Tuning a minibinder against a cupin domain

The target is a cupin type-2 domain-containing protein from Eubacteriales, and the sequence used may be just one domain of it. The structures and binding effects described here are all computed, and none has been measured.

Target: MNGEHIDMAQMPWTQIKPGADRITIHGEKCSAVLNRIVFGFPDYYHKHTNEQISYIVSGSCDFTVGELTYHAGQGDFIVIPSDTVHNATVTDPAGCTMLDIFSPRREEFPAGNPGWNAGNGV

Starting design, a helical minibinder of 82 residues: GYKEEIERIERAVREMADELPNATPEDKAEFVRRAAELYREAKALGPTTLEEKVLFSQAKNLIFDFFTELGVDFEAIRKLMA

The two are predicted to dock like this:
Amino acid sequence: MNGEHIDMAQMPWTQIKPGADRITIHGEKCSAVLNRIVFGFPDYYHKHTNEQISYIVSGSCDFTVGELTYHAGQGDFIVIPSDTVHNATVTDPAGCTMLDIFSPRREEFPAGNPGWNAGNGV
Amino acid sequence: GYKEEIERIERAVREMADELPNATPEDKAEFVRRAAELYREAKALGPTTLEEKVLFSQAKNLIFDFFTELGVDFEAIRKLMA
């Protein structure tokens, strides 16, 4: 299998809902997902079987993992174990952009990268 | 219990959503007021446990989505859900 170069300047953001934009890149065993969230977007406590590592690309948020809340800013990483309830609430008035790495892939997210074809229709 | 009250609130929102295709402008204005009241009820239940916070956030997102379906803009939704 050949690798894939993705020019992020050419990748359109997809609005998931008002105030939340996403770009999803699927690899063979993991996903890299950019989430761009506005200030005031409602919190959403959730969990999934994928392990997640979040990196704060810009802005800031209060990141809750289980019972603990961390104030996270640009350059910070948060590790979210499998099946652990978590939420990120934006604290920067200019918004927060996060890079979320999942393993295994977040199959339910449609791929943004053109070379991906894992048999997942949507 | 807490879960039962949240489910009641969610059911009320879904019932309004089911009526949306036949709603008049006056109906939609009433739906906005009713959804905002339901959000305040959910918030007033005061989630304390992690499970309760999960349930509350699910109801919150259902209500947010309903406001979006009603055509309420994001800044107005923020005020309604403050």
């Amino acid at each position: 299998m050949n690798g894939e170069h993705i020019d992020m300047a050419q990748m359109p953001w997809t609005q998931i809902k008002p105030g939340a934009d996403r770009i999803t890149i699927h690899g063979e065993k993991c996903s890299a997902v950019l989430n761009r969230i506005v200030f005031g977007f409602p919190d959403y406590y959730h969990k999934h079987t994928n392990e997640q590592i979040s990196y704060i690309v810009s802005g800031s948020c209060d990141f809750t993992v289980g019972e603990l809340t961390y104030h996270a800013g640009q350059g910070d990483f948060i590790v979210i174990p499998s099946d652990t309830v978590h939420n990120a609430t934006v604290t920067d008035p200019a918004g927060c952009t996060m890079l979320d790495i999942f393993s295994p892939r977040r199959e339910e997210f449609p791929a943004g990268n053109p070379g991906w074809n894992a048999g997942n229709g949507v | 219990g807490y879960k039962e009250e949240i489910e009641r609130i969610e059911r009320a929102v879904r019932e309004m959503a089911d009526e949306l295709p036949n709603a008049t402008p006056e109906d939609k204005a009433e739906f906005v007021r009713r959804a905002a009241e339901l959000y305040r009820e959910a918030k007033a239940l005061g989630p304390t446990t992690l499970e309760e916070k999960v349930l509350f956030s699910q109801a919150k997102n259902l209500i947010f989505d309903f406001f979006t379906e009603l055509g309420v803009d994001f800044e107005a939704i923020r005020k309604l859900m403050a």

The binder lays its third helix across a site made mostly of loops. At one end, its Leu50, Lys53 and Val54 sit against a target patch formed by Tyr45, Gly66, Glu67 and Val85. In the middle, its Ser57, Lys60 and Asn61 meet the target's stretch from Pro42 to Tyr45. Farther along, its Phe64, Asp65 and Thr68 face target Lys17 and Pro18, while Phe74 and Arg78 reach in from helix 4.

Each round mutates the template, meaning the best binder so far.

Round 1. We begin with Ser57Leu, Lys60Asn and Asp65Gln, all in helix 3. Ser57 packs against target Tyr44 and Tyr45 and hydrogen-bonds to the latter's backbone. Lys60 touches target Pro42 and forms a salt bridge with Asp43, and Asp65 forms one with target Lys17. Predicted binding is greatly diminished, and no reliable pose emerges. Removing a hydroxyl and both charges may strip away too many polar anchors.

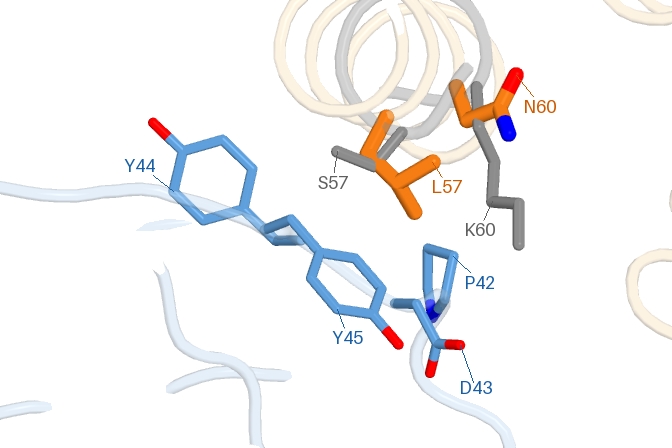
Ser57Leu and Lys60Asn near target Pro42 to Tyr45, with old side chains in gray, new ones in orange and target residues in blue. These views use one predicted model apiece and draw its polar contacts as dashes; some don't hold up in repeat predictions, and the text doesn't count them.

Round 2. Lys53Val, Lys60Tyr and Phe74His come together. Lys53 lies against target Tyr45, Lys60 pairs with target Asp43, and Phe74, in helix 4, covers target Pro18, Val38 and Phe41. With these in place, the binder is predicted to badly underperform the template. Its placement is too uncertain to read contacts from, though a polar histidine may suit that greasy patch poorly.

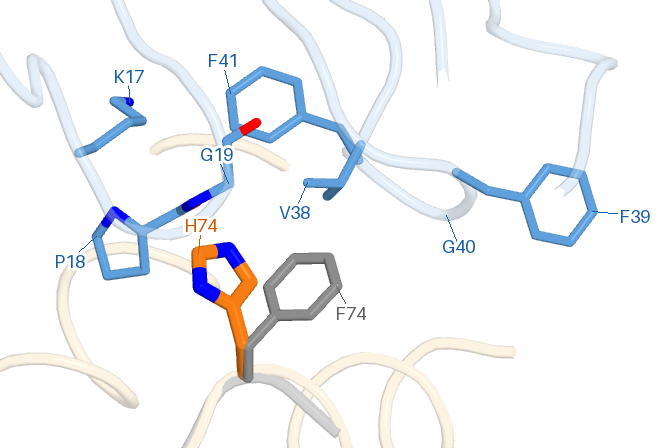
Phe74His, overlaid on the earlier pose, near target Pro18, Val38 and Phe41.

Round 3. The mutations are Ser57Thr, Phe64Trp and Phe74Leu. Ser57 bonds to the backbone of target Tyr45, Phe64 rests on target Lys17, Pro18 and Pro42, and Phe74 on target Pro18, Val38 and Phe41. This variant is expected to bind far more loosely, again without a trustworthy pose. Each swap looks conservative, but together they may spoil a fit that depends on shape.

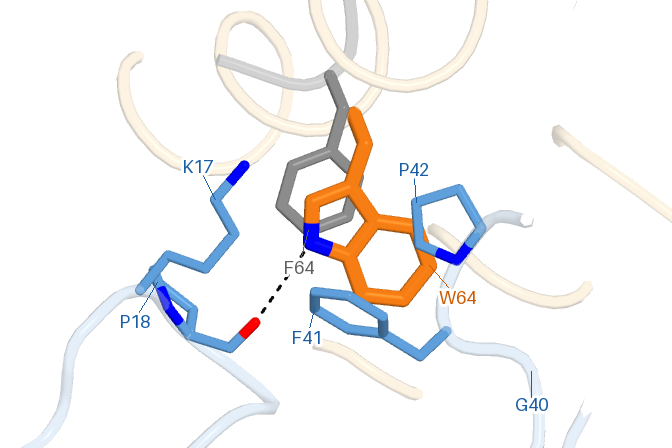
Phe64Trp beside target Lys17, Pro18, Phe41 and Pro42.

Round 4. Leu50Ala shortens a side chain touching target Gly66, Glu67 and Val85, while Met81Phe replaces a helix 4 residue with no consistent target contact. Computed affinity rises sharply, and this becomes the template. Ala50 keeps only Val85, but Phe81 now packs against target Pro42. Binder Lys60 trades its salt bridge for a bond to the backbone of target Asp43, and binder Asn61 loses its own bond there. Aromatic rings sit well on proline, so Phe81 is the likelier contributor, although it is not tested alone.

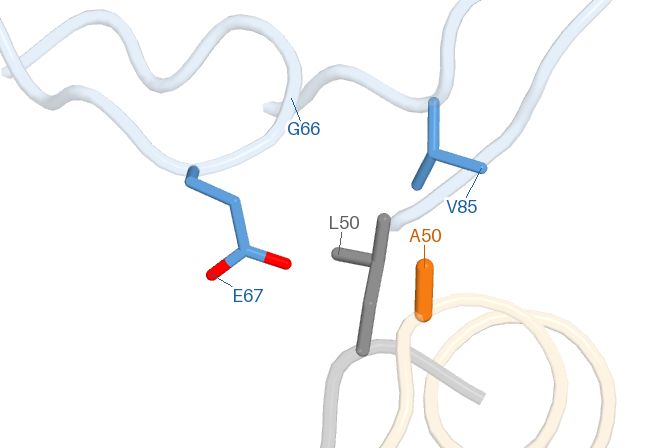
Leu50Ala next to target Gly66, Glu67 and Val85.

Round 5. Next are Ala50Leu, Lys60Gln and Arg78Ile. Ala50 touches target Val85, Lys60 contacts target Pro42 and the Asp43 backbone, and Arg78 leans on target Gly40 from helix 4. The modelled complex is more stable, and all three mutations carry forward. Leu50 recovers Gly66 and Glu67, Gln60 keeps the backbone bond, and Ile78 grazes Gly40 and Pro42. Binder Phe74 also reaches target Gly19. Fuller packing may help, and a backbone hydrogen bond needs no charge, but the credit cannot be divided.

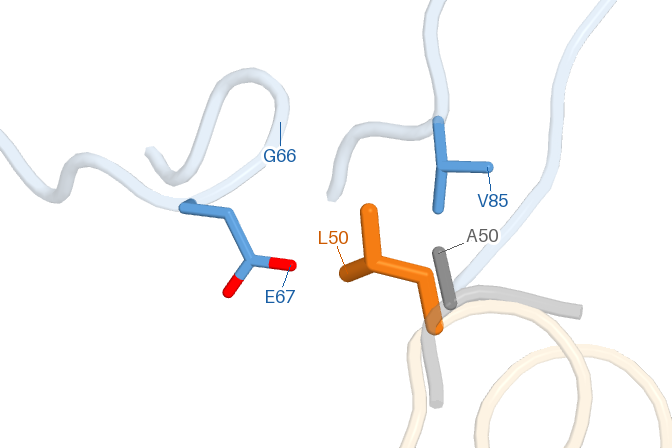
Ala50Leu facing target Gly66, Glu67 and Val85.

Round 6. Here Asn22Arg and Gln60Thr are examined. Asn22 sits in a loop with no regular target contact, and Gln60 bonds to the backbone of target Asp43. Predicted binding is much weaker. Arg22 finds no partner, and Thr60 only brushes target Pro42. Threonine is probably too short to make glutamine's hydrogen bond.

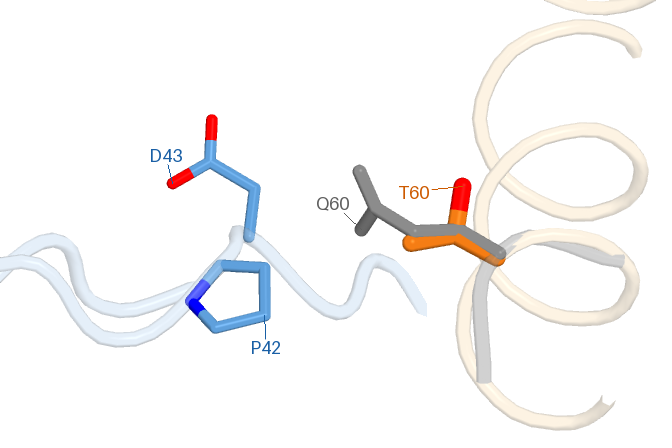
Gln60Thr near target Pro42 and Asp43.

Round 7. Leu50Lys and Phe81Gln put polar side chains where leucine meets target Gly66, Glu67 and Val85 and phenylalanine meets target Pro42. The binder is predicted to fall far short of the template. Lys50 keeps leucine's contacts and adds a salt bridge to Glu67, while Gln81 still touches Pro42 and bonds to the backbone of target Gly40. However, binder Phe64 loses target Lys17, Pro18 and Phe41. New polar bonds, which must compete with water, may not repay that lost packing.

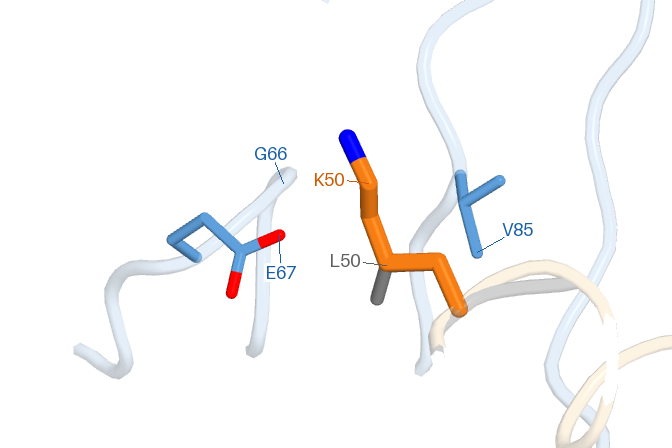
Leu50Lys alongside target Gly66, Glu67 and Val85.

Round 8. This round combines Gln60Glu, Phe64Asn and Phe74Trp. Gln60 bonds to the backbone of target Asp43, Phe64 spans target Lys17, Pro18, Phe41 and Pro42, and Phe74 covers target Pro18, Gly19 and Val38. The variant is expected to bind far less tightly. Trp74 keeps the same partners, but Asn64 hardly reaches Pro42, Glu60 touches Pro42 without the hydrogen bond, and binder Phe81 loses that proline. Likely costs are the missing ring at 64 and an acid placed near Asp43.

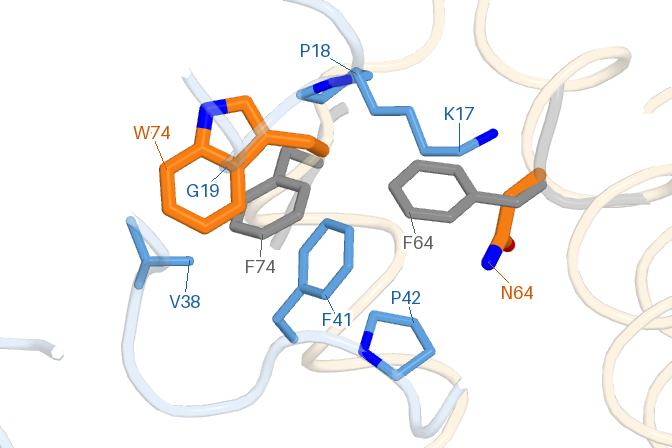
Phe74Trp and Phe64Asn among target Lys17, Pro18, Val38, Phe41 and Pro42.

Round 9. Glu52Gln and Asn61Asp both lie in helix 3. Glu52 has no steady partner on the target, while Asn61 by now hydrogen-bonds to target Lys17 and packs against Tyr44. Computed affinity rises, and both mutations join the template. Gln52 stays out of contact. Asp61 keeps Tyr44 and turns the link to Lys17 into a salt bridge. Adding a complementary charge with almost no change of shape is the most plausible explanation.

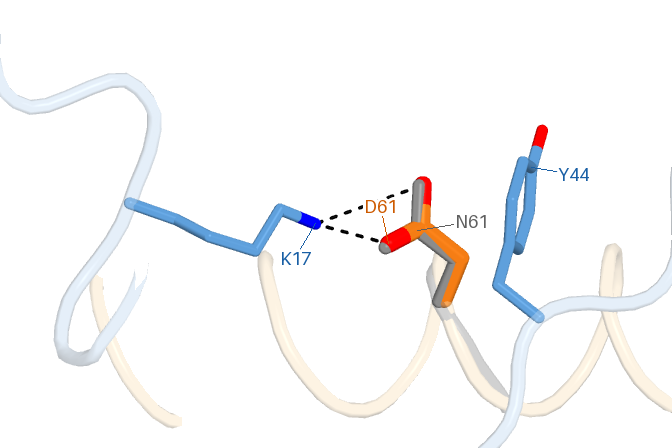
Asn61Asp with target Lys17 and Tyr44.

Round 10. Leu50Tyr and Asp61Ile alter the leucine on target Gly66, Glu67 and Val85 and the aspartate paired with target Lys17. The complex is predicted to be far less stable. Tyr50 bonds to the Gly66 backbone but leaves Val85, and Ile61 touches Lys17 and Tyr44 with no salt bridge. Binder Ser57 and Gln60 pick up contacts, while Lys53, Val54 and Phe74 lose target Tyr45, Val85 and Phe41 respectively. A shifted helix and the missing charge may both contribute.

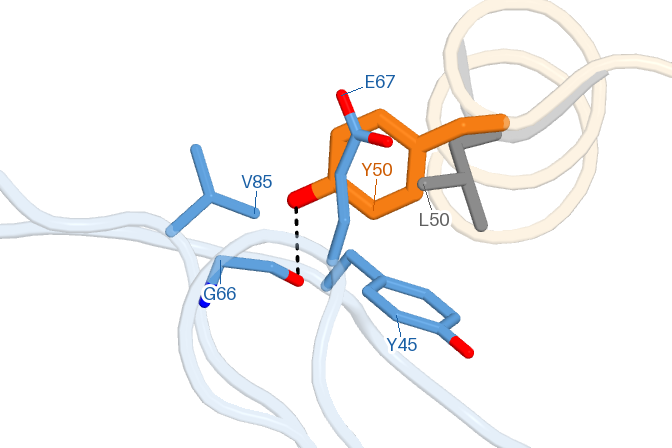
Leu50Tyr near target Tyr45, Gly66, Glu67 and Val85, with the old binder overlaid on the new pose.

Round 11. Lys28Arg in helix 2 and Val72His in a loop replace residues that make no lasting target contact. Predicted binding is essentially unaffected, and the template stays. Neither new side chain engages the target, which probably explains why small contact shifts at binder Gln60, Phe64 and Phe74 are all that follow.

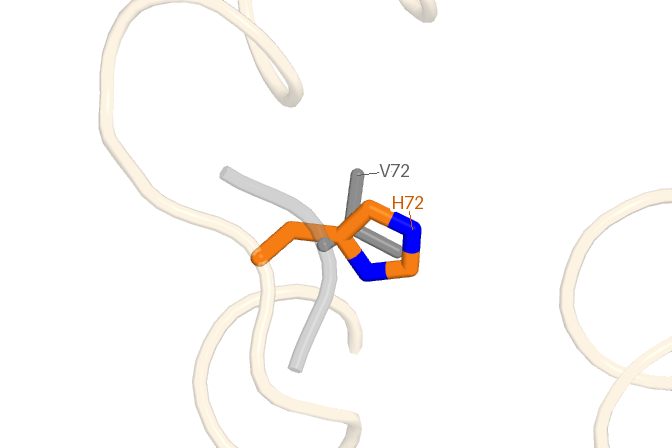
Val72His, with no target residue near enough to draw.

Round 12. Asp65Gln and Phe81Tyr change the acid paired with target Lys17 and the ring on target Pro42. With both in place, the binder is predicted to underperform the template. Tyr81 bonds to the backbone of target Pro18 and packs against Pro18, Gly40, Phe41 and Pro42. Gln65 gives up the salt bridge and touches target Trp116, and binder Phe64 also loses Lys17. The looser hold on that lysine may outweigh tyrosine's wider reach.

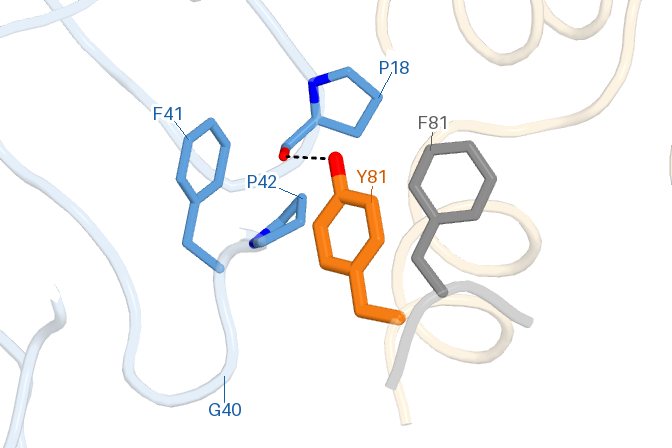
Phe81Tyr near target Pro18, Gly40, Phe41 and Pro42, with the old binder overlaid on the new pose.

Round 13. Ala12Glu in helix 1 and Tyr39His in helix 2 change residues with no steady target partner. In the model, this variant binds about as well as the template and is not kept. The new residues also stay off the interface, so they presumably have little to influence.

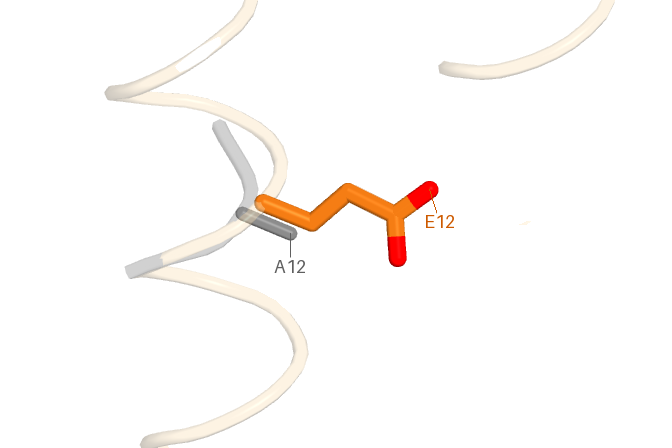
Ala12Glu, with no target residue within drawing range.

Round 14. The mutations are Gln60Gly, Phe74Leu and Phe81Pro. Gln60 bonds to the backbone of target Asp43, Phe74 covers target Pro18, Gly19, Val38 and Phe41, and Phe81 sits on target Pro42. Computed affinity falls steeply. Gly60 and Pro81 lose touch with the target, Leu74 only skims Pro18, and binder Phe64 slips off target Lys17. Much of the packing is gone, and glycine and proline may also unsettle their helices.

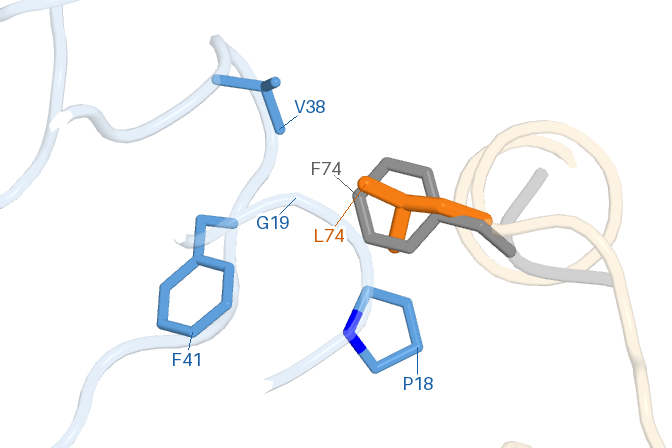
Phe74Leu opposite target Pro18, Gly19, Val38 and Phe41.

Round 15. Lys53Ser, Asp61Asn and Phe64Tyr run along helix 3. Lys53 lies on target Tyr45, Asp61 holds target Lys17 and Tyr44, and Phe64 spans target Lys17, Pro18, Phe41 and Pro42. The modelled complex is much less stable. Ser53 keeps Tyr45, Asn61 switches to the backbone of target Asp43, and Tyr64 bonds to the Pro18 backbone but leaves Phe41. Neighboring contacts reshuffle, with binder Val54 losing target Val85. The lost salt bridge probably matters, but earlier templates carried Asn61, so the other mutations may share the cost.

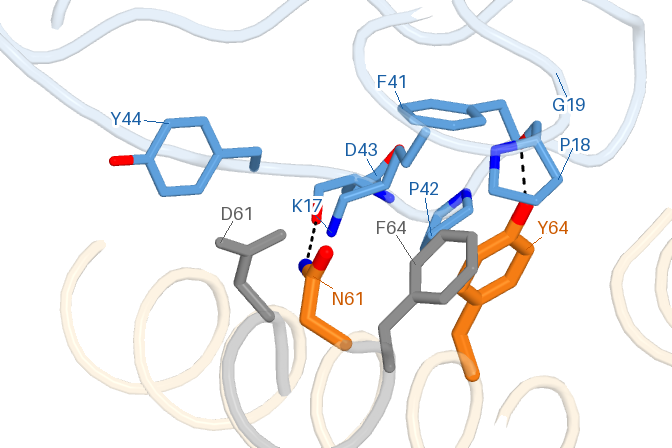
Phe64Tyr and Asp61Asn near target Lys17, Pro18, Phe41, Asp43 and Tyr44.

Round 16. Here Leu50Gly, Lys53Leu and Val54Phe are examined. Leu50 meets target Gly66, Glu67 and Val85, Lys53 meets target Tyr45, and Val54 touches both Tyr45 and Val85. Predicted binding drops sharply. Leu53 keeps Tyr45, but Gly50 scarcely contacts Val85, and Phe54 lands on target His46 and Lys47. The ring seems too large for valine's niche, leaving Val85 poorly covered.

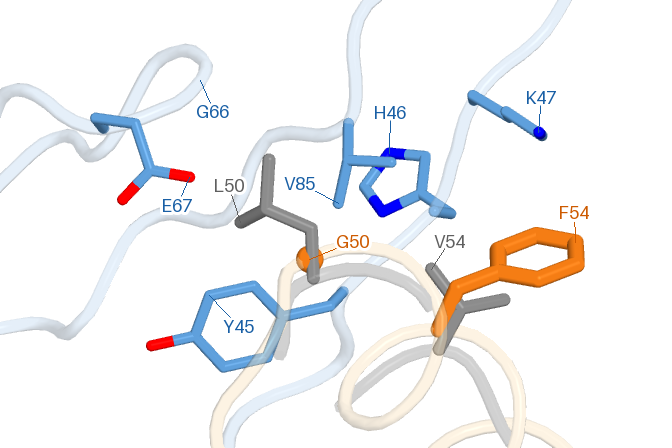
Val54Phe and Leu50Gly near target Tyr45, His46, Lys47 and Val85.

Round 17. Leu50Arg changes the contact with target Gly66, Glu67 and Val85, and Phe64Asn replaces the ring amid target Lys17, Pro18, Phe41 and Pro42. The binder is predicted to do far worse than the template, and its position is unresolved. Losing hydrophobic packing at both ends of the helix is a plausible cause, consistent with rounds 7 and 8.

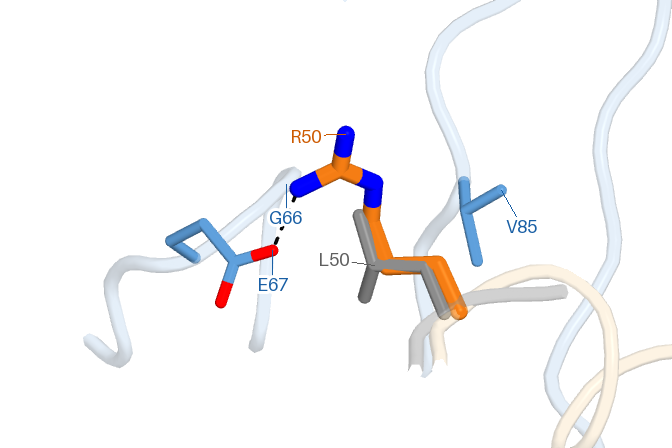
Leu50Arg by target Gly66, Glu67 and Val85.

Round 18. Val54Leu enlarges the residue touching target Tyr45 and Val85, and Asp61Lys reverses the charge facing target Lys17. The variant is expected to bind much more loosely, with no dependable pose. Repulsion between the lysines is a natural suspect, and leucine may also crowd valine's spot.

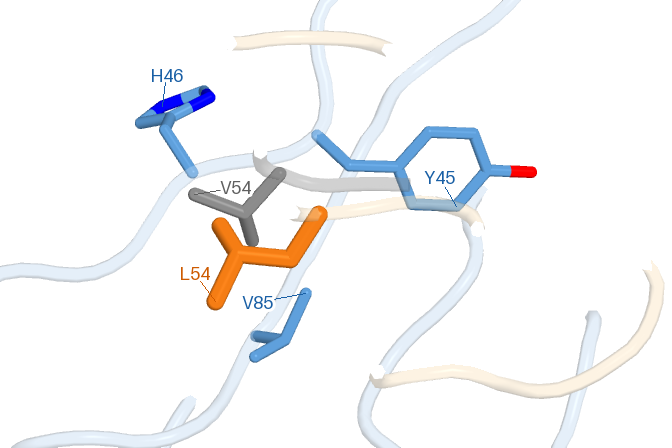
Val54Leu near target Tyr45, His46 and Val85.

Round 19. Gln58Leu, Asp65Lys and Phe74Tyr come together. Gln58 brushes target Tyr44, Asp65 pairs with target Lys17, and Phe74 covers target Pro18, Gly19, Val38 and Phe41. Computed affinity falls a long way. Leu58 still just brushes Tyr44, Lys65 has no partner, and Tyr74 keeps only Pro18 and Gly19. Binder Phe64 loses target Phe41, and binder Thr68 loses target Pro18. The reversed charge and a hydroxyl on a nonpolar patch could both be responsible.

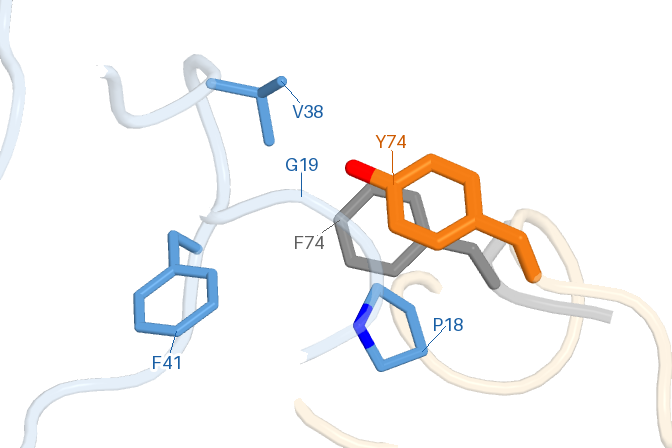
Phe74Tyr beside target Pro18, Gly19, Val38 and Phe41.

The best design overall is the template from round 9, which carries Glu52Gln, Lys60Gln, Asn61Asp, Arg78Ile and Met81Phe. It is predicted to bind far better than the start, with a confidently modelled interface.

Final design: GYKEEIERIERAVREMADELPNATPEDKAEFVRRAAELYREAKALGPTTLEQKVLFSQAQDLIFDFFTELGVDFEAIIKLFA

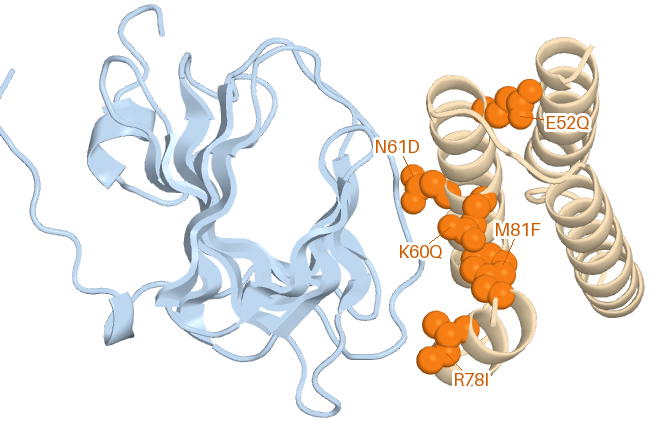
The final complex, with the target in pale blue, the binder in pale orange and side chains that differ from the start as orange spheres.

So what does this target want? Every round changes several residues, so preferences at single positions remain inferences. The predictions favor phenylalanine at binder positions 64, 74 and 81, covering the nonpolar surface around target Pro18, Val38, Phe41 and Pro42, with Thr68 and Ile78 alongside. They favor acids at binder positions 61 and 65, both paired with target Lys17.

In the middle, the predictions favor binder Ser57 and Gln60, which hydrogen-bond to the backbone of target Tyr45 and Asp43. At the other end, they favor moderate nonpolar side chains, binder Leu50 and Val54, over target Val85, with binder Lys53 lying along target Tyr45.

They argue against positive charges facing target Lys17, short or acidic residues at binder position 60, extra bulk at 54, and replacing the three phenylalanines, even with other aromatics. Above all, they discourage buying a new hydrogen bond or salt bridge at the expense of existing packing.